# Shaping a nanobody against the thioesterase YigI

The target is YigI, a medium/long-chain acyl-CoA thioesterase from Acidobacteriota. Its site consists mostly of beta strands, with hydrophobic and charged side chains lying close together.

Target sequence: MPFEHKLNLRVARKHSDGVTVHFALRPEYLNLTGVLHGGVTASIADEAAWHAIENRFGYGARKSTTTEMKVNYLRPIGGKKVIARAYLLRAGATLCVSRVDIYDDRKNLSAIAIVTYMLL

Starting nanobody: QVQLVESGGGLVQAGGSLRLSCAVSGRTTSLAAYGWFRQAPGKEREFVATITEIGGLTLYADSVKGRFTISRDTAKNMVFLQMNSLKIEDTALYYCAVFDPPPYTDDDDGEGKYYWGQGTQVTVSS

Structure prediction before any mutation:
Amino acid sequence: MPFEHKLNLRVARKHSDGVTVHFALRPEYLNLTGVLHGGVTASIADEAAWHAIENRFGYGARKSTTTEMKVNYLRPIGGKKVIARAYLLRAGATLCVSRVDIYDDRKNLSAIAIVTYMLL
Amino acid sequence: QVQLVESGGGLVQAGGSLRLSCAVSGRTTSLAAYGWFRQAPGKEREFVATITEIGGLTLYADSVKGRFTISRDTAKNMVFLQMNSLKIEDTALYYCAVFDPPPYTDDDDGEGKYYWGQGTQVTVSS
Repeated sequence: MPFEHKLNLRVARKHSDGVTVHFALRPEYLNLTGVLHGGVTASIADEAAWHAIENRFGYGARKSTTTEMKVNYLRPIGGKKVIARAYLLRAGATLCVSRVDIYDDRKNLSAIAIVTYMLL
Repeated sequence: QVQLVESGGGLVQAGGSLRLSCAVSGRTTSLAAYGWFRQAPGKEREFVATITEIGGLTLYADSVKGRFTISRDTAKNMVFLQMNSLKIEDTALYYCAVFDPPPYTDDDDGEGKYYWGQGTQVTVSS
């Protein structure tokens, strides 16, 4: 299921080195104890990294696709929103590498991801 | 300020091994990531490997996967690159780097900082 079309995503800030995005959490993304499913966390990281790339090149200027993602889950995520700070670390001729730091709504660092995109 | 000093470069035969070291001095946040880049003559500087402080998350360039291993010693504030099965095309000036992002705050006005070493030469001969 394509989460990017069903997430309440807002690009809260554009930076010279990436973006900050906010995601509103919905009950269907949480397990019975109110903890975000790890797959949704990974989708948030992927979408945030995509926005960092689009911010750098201009929205719609280059096609790209995710080729690799690694996520380290540091804390369970609950509450009402997630803050993802994406840094575009490398924008090479064919490969973009991004780091995404994921915070809960109390600003606790809750996951770190490295996401690789191929520019098409 | 953050300073990086690489060592361990040298001349090595193809198929051989070499271990690079990077001494990190100065203050970084717990959000920091450490890495290695390299630059061959006439080419752009290219990414080799990175490791995050929190979680130890690693990423390698495809050209070095399975041959190189990055590691971090937080107590000694050192970063290492173990290079095995070296190839002639691995010849380059190798740079240690630190990426140090700020913690997230409500005003959200921080940007990450890069710090670079001077580099250490690795030369692989046939």

All structures here are computed, so read every outcome as a prediction rather than a measurement. Numbering runs sequentially along each chain, not by an antibody scheme. Replacements are always made in the incumbent, the best nanobody so far, and target residues are marked as such.

## CDR1 and its neighbouring loops

In CDR1, Leu31 makes a backbone hydrogen bond to target Arg99. What happens with isoleucine in place of Leu31?

Prediction: The design ranks far worse, and no reliable binding pose emerges. Isoleucine branches next to the backbone, which may disturb the loop's shape.

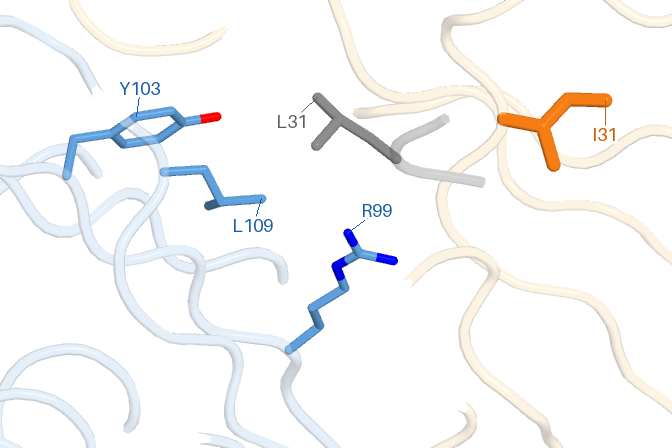
Isoleucine (orange) in place of Leu31 (gray), overlaid on the incumbent's pose, with target Arg99, Tyr103 and Leu109 (blue). Each close-up shows one of several predicted models, with close polar atoms joined by dashes; only those that persist from model to model count as bonds in the text.

Binder Ile54 rests against target Leu74 and Ile112, while binder Ala33 and Pro103 graze target Arg99 and Tyr103, respectively. What follows from tyrosine in place of Ala33, tryptophan in place of Ile54 and glutamine in place of Pro103?

Prediction: It comes out far behind, with its placement uncertain. The larger rings may crowd the interface, but no single replacement can be blamed.

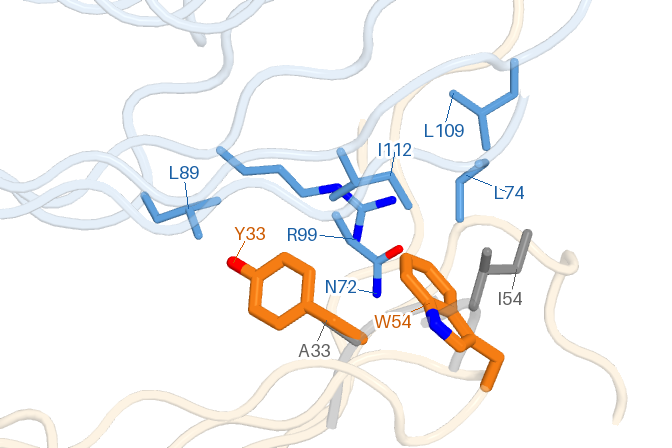
Tyrosine and tryptophan in place of Ala33 and Ile54, overlaid on the incumbent's pose near target Leu74, Arg99 and Ile112.

Binder Leu31 has its backbone bond to target Arg99, and binder Asp109 hardly reaches target Arg13. How do arginine in place of Leu31 and proline in place of Asp109 fare?

Prediction: This design ranks better and becomes the incumbent. Arg31 keeps the backbone bond and adds a salt bridge to target Asp101, a hydrogen bond to target Tyr103 and contact with target Leu109. Pro109 lies against target Arg85 and Tyr103, with a backbone hydrogen bond to the former. Either replacement could offset the hydrogen bonds lost to target Arg13 and Thr20.

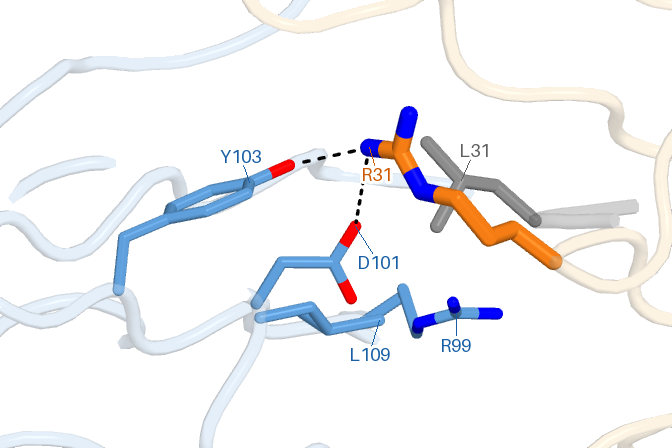
Arginine in place of Leu31, with target Arg99, Asp101, Tyr103 and Leu109.

## CDR3 and CDR2 across the strands

Binder Leu57 touches target Val71, Asn72 and Ile112. In CDR3, Gly110 makes a backbone hydrogen bond to target Arg85, and Tyr114 bonds to target Asp17 and touches target Leu89. What about valine in place of Leu57, proline in place of Gly110 and serine in place of Tyr114?

Prediction: The result is far inferior by the score and lacks a dependable pose. Smaller side chains may lose packing, and proline may constrain the loop.

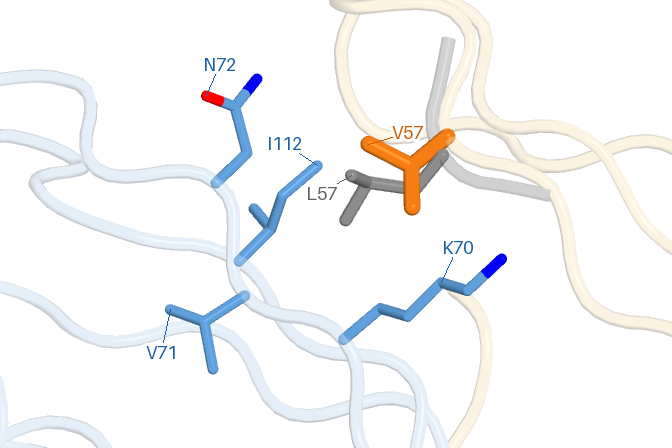
Valine in place of Leu57, overlaid on the incumbent's pose beside target Val71, Asn72 and Ile112.

Binder Gly112 forms a backbone hydrogen bond with target Asp17. What does serine in place of Gly112 do?

Prediction: It ranks far worse, and the nanobody cannot be placed confidently. The loop may favor a backbone shape that glycine adopts more easily.

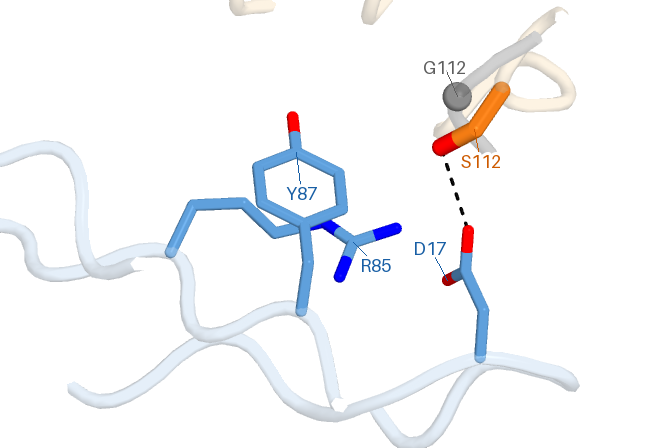
Serine in place of Gly112, with target Asp17, Arg85 and Tyr87.

Binder Asp108 touches target Thr20 and bonds to target His22, while binder Pro109 and Gly110 make backbone bonds to target Arg85. What comes of leucine in place of Asp108, arginine in place of Pro109 and leucine in place of Gly110?

Prediction: The design falls far behind, without a trustworthy pose. Changing consecutive residues plausibly reshapes the loop, though their effects cannot be separated.

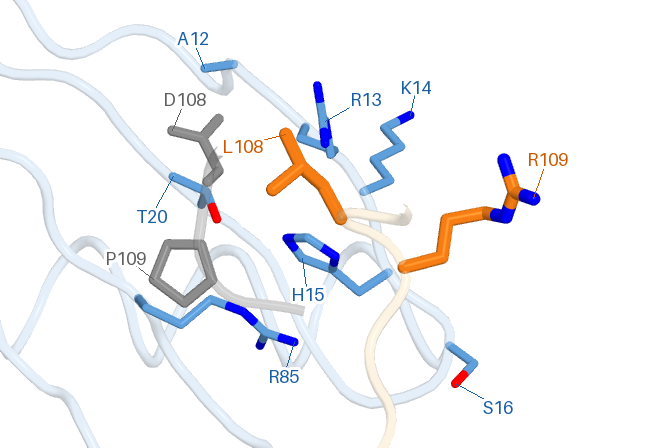
Leucine and arginine in place of Asp108 and Pro109, overlaid on the incumbent's pose near target Arg13, Thr20 and Arg85.

In CDR2, Leu59 sits against target Glu68, Ile114 and Thr116. How does tyrosine in place of Leu59 compare?

Prediction: The modelled interaction gets much weaker. Tyr59 keeps those contacts, reaches target Val97 and hydrogen-bonds to target Thr116, while binder Tyr114 loses target Asp17. The local contacts do not explain the drop.

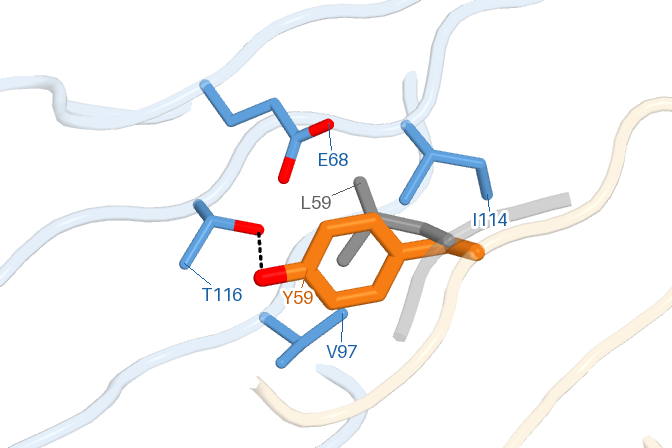
Tyrosine in place of Leu59, with target Glu68, Val97, Ile114 and Thr116.

Binder Phe99 leans on target Tyr87 and Leu89, and binder Gly112 bonds to target Asp17. Where do histidine in place of Phe99 and serine in place of Gly112 rank?

Prediction: Far worse than the incumbent. Those contacts survive, and Ser112 also touches target Tyr87. Serine is the likelier cause, given its result alone.

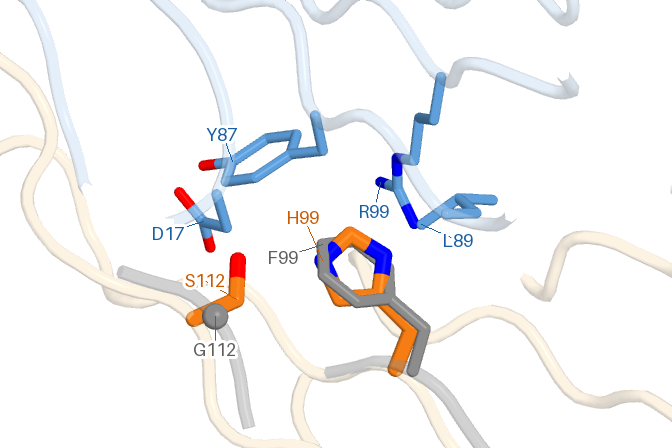
Histidine and serine in place of Phe99 and Gly112, with target Asp17, Tyr87 and Leu89.

Binder Pro109 meets target Arg85 and Tyr103, while binder Glu111 hydrogen-bonds to target Ser16 and touches target Asp17. What happens with aspartate in place of Pro109 and proline in place of Glu111?

Prediction: This pair is far inferior by the score. Asp109 gains a salt bridge to target Arg85, which apparently cannot compensate for the lost proline packing and the lost bonds to target Ser16.

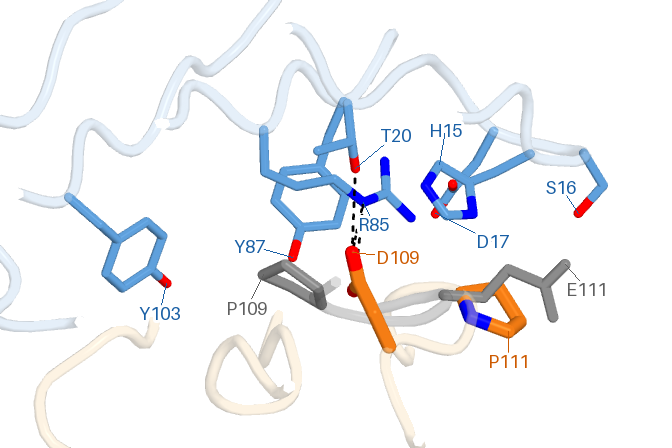
Aspartate and proline in place of Pro109 and Glu111, with target Ser16, Asp17, Arg85 and Tyr103.

## Around target Ile114

Binder Thr50 only brushes target Ile114. What is the effect of isoleucine in place of Thr50?

Prediction: The design comes out ahead and takes over as incumbent. Ile50 packs against target Ile114, probably because a larger, nonpolar side chain suits this hydrophobic spot.

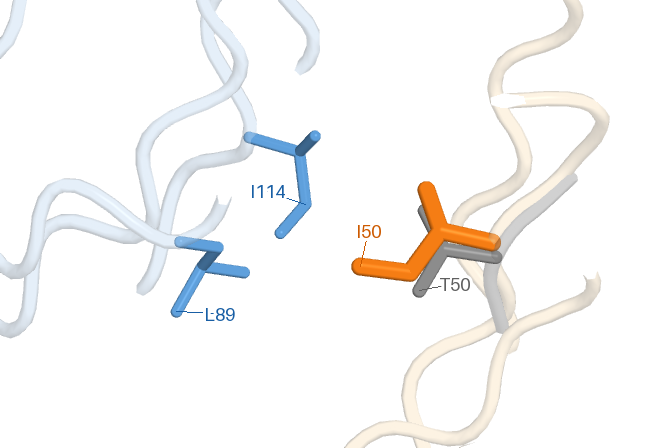
Isoleucine in place of Thr50, with target Leu89 and Ile114.

Binder Ile54 contacts target Leu74 and Ile112, binder Leu59 contacts target Glu68, Lys70 and Ile114, and binder Glu111 bonds to target Ser16. How do valine in place of Ile54, asparagine in place of Leu59 and lysine in place of Glu111 fare?

Prediction: The modelled interaction becomes far weaker. Asn59 hydrogen-bonds to target Ile114 and Thr116, but Val54 scarcely reaches its neighbours and Lys111 loses target Ser16. Binder Glu44 also lets go of target Gly92 and Ala93. Any of these losses may contribute.

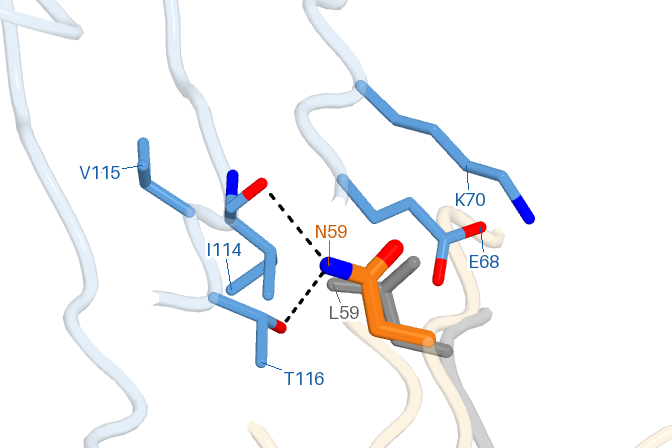
Asparagine in place of Leu59, with target Glu68, Ile114 and Thr116.

With Ile50 in the binder, Leu59 lies against target Glu68, Lys70 and Ile114. What does tyrosine in place of Leu59 do here?

Prediction: It ranks worse. Tyr59 trades target Lys70 for target Thr116 and forms no hydrogen bond. Binder Thr52 and Phe99 lose some packing, suggesting that the ring is accommodated at a cost elsewhere.

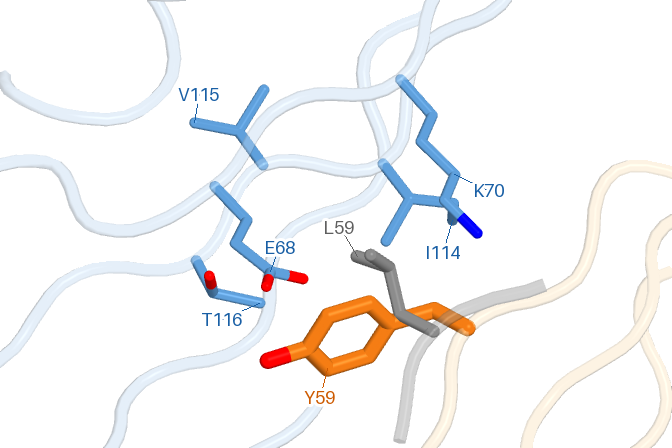
Tyrosine in place of Leu59, with target Glu68, Lys70, Ile114 and Thr116.

Binder Ala33 and Gly55 skim target Arg99 and Asn72, respectively. What about tryptophan in place of Ala33 and histidine in place of Gly55?

Prediction: The design lands far behind. Trp33 meets target Leu89, Arg99 and Ile114, and His55 bonds to target Asn72. However, binder Ile50, Ile54 and Leu57 each lose packing, so the added bulk may displace useful contacts.

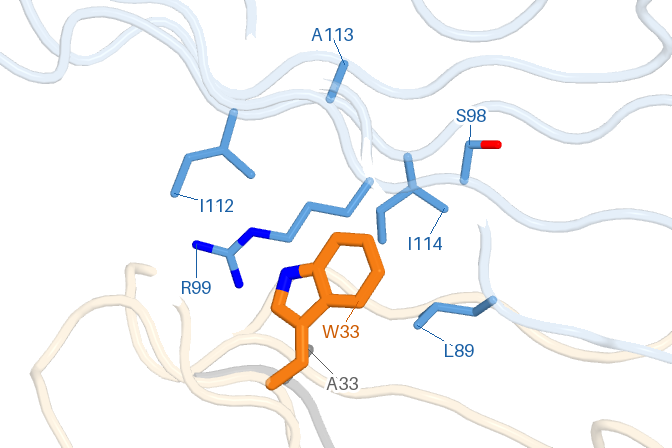
Tryptophan in place of Ala33, with target Leu89, Arg99 and Ile114.

## CDR3 and the strand around target Glu68

Binder Tyr104 rests on target Ile83, Tyr103 and Lys107, binder Thr105 grazes that lysine, and binder Gly110 bonds to target Arg85. What follows from tryptophan in place of both Tyr104 and Thr105, with tyrosine in place of Gly110?

Prediction: The combination is inferior by the score. Both tryptophans find packing, but Tyr110 has no stable contact, and binder Arg31 loses target Tyr103 and Leu109. These losses may outweigh new salt bridges elsewhere.

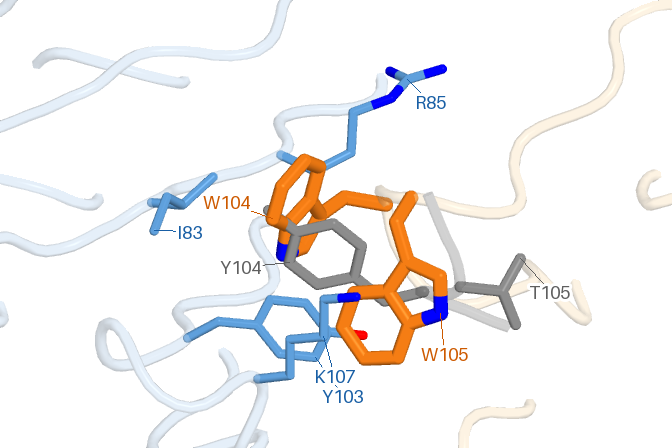
Tryptophan in place of Tyr104 and Thr105, with target Ile83, Arg85, Tyr103 and Lys107.

Binder Leu59 touches target Glu68, Lys70 and Ile114. Binder Phe99 touches target Tyr87, Leu89 and Arg99, and binder Pro102 shares that tyrosine. How do tyrosine in place of Leu59, histidine in place of Phe99 and glycine in place of Pro102 compare?

Prediction: Superior by the score, this design becomes the incumbent. Tyr59 keeps leucine's contacts, adds target Met69, and hydrogen-bonds to target Thr116 and the backbone of target Glu68. His99 adds hydrogen bonds to target Arg99, while Gly102 nearly loses contact. Since tyrosine alone ranks worse, its value seems to depend on the accompanying replacements.

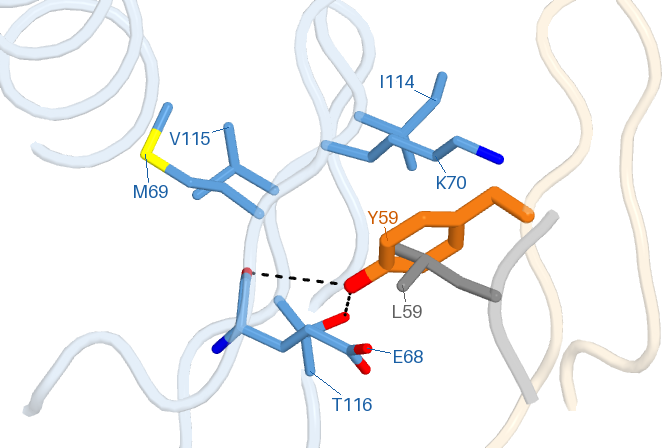
Tyrosine in place of Leu59, with target Glu68, Met69, Lys70, Ile114 and Thr116.

Binder Tyr59 now bonds to target Glu68 and Thr116, and binder Glu111 to target Ser16. What happens with glutamate in place of Tyr59 and serine in place of Glu111?

Prediction: The modelled interaction gets much weaker, and the pose shifts. Glu59 forms a salt bridge with target Lys70 but sits near the like charge of target Glu68, and Ser111 loses the bonds to target Ser16. Repulsion and lost hydrogen bonds may both contribute.

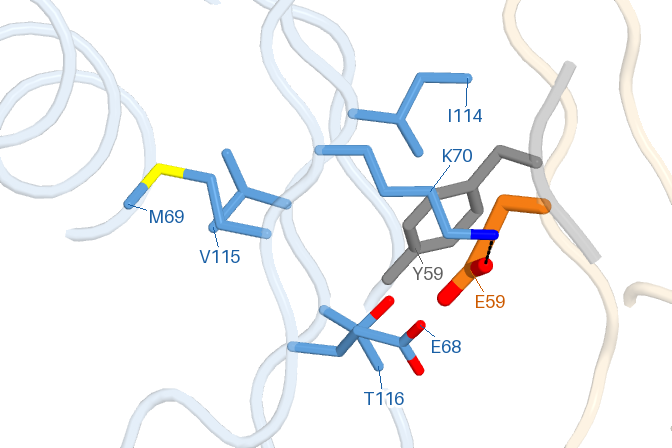
Glutamate in place of Tyr59, with target Glu68, Lys70 and Thr116.

## The whole interface

The best design carries Arg31, Ile50, Tyr59, His99, Gly102 and Pro109. It ranks far better than the start, and its interface is confidently predicted.

Final nanobody: QVQLVESGGGLVQAGGSLRLSCAVSGRTTSRAAYGWFRQAPGKEREFVAIITEIGGLTYYADSVKGRFTISRDTAKNMVFLQMNSLKIEDTALYYCAVHDPGPYTDDDPGEGKYYWGQGTQVTVSS

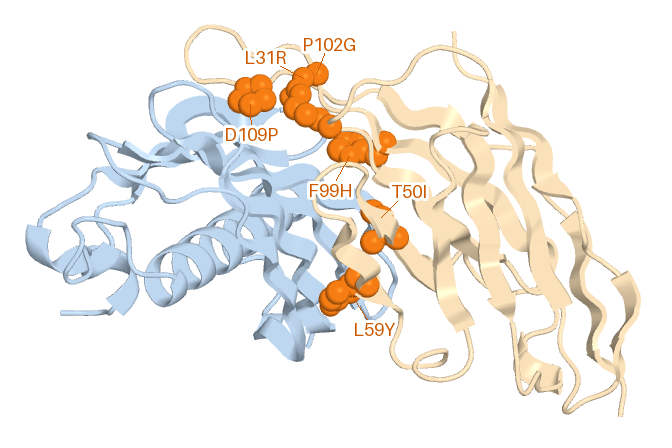
The final complex, with the target pale blue, the nanobody pale orange and the replaced side chains as orange spheres.

The predictions favor aliphatic side chains at binder positions 50, 54 and 57, covering the target surface around Lys70, Leu74 and Ile114. Isoleucine at 50 is the only gain isolated by a single replacement. In combination, they also favor a long, basic arginine at 31 near target Asp101 and Tyr103, and proline at 109 against target Arg85. Hydrogen-bonding rings at 59 and 99 come out ahead only together and alongside Gly102.

In CDR3, the predictions favor keeping Asp108 beside target Arg13, Glu111 bonded to target Ser16, and glycines at 110 and 112 for backbone bonds to target Arg85 and Asp17. They disfavor isoleucine at 31, serine at 112, and combinations that put large rings at 33 or a negative charge at 59. Extra contacts often fail to improve the prediction when established ones are lost.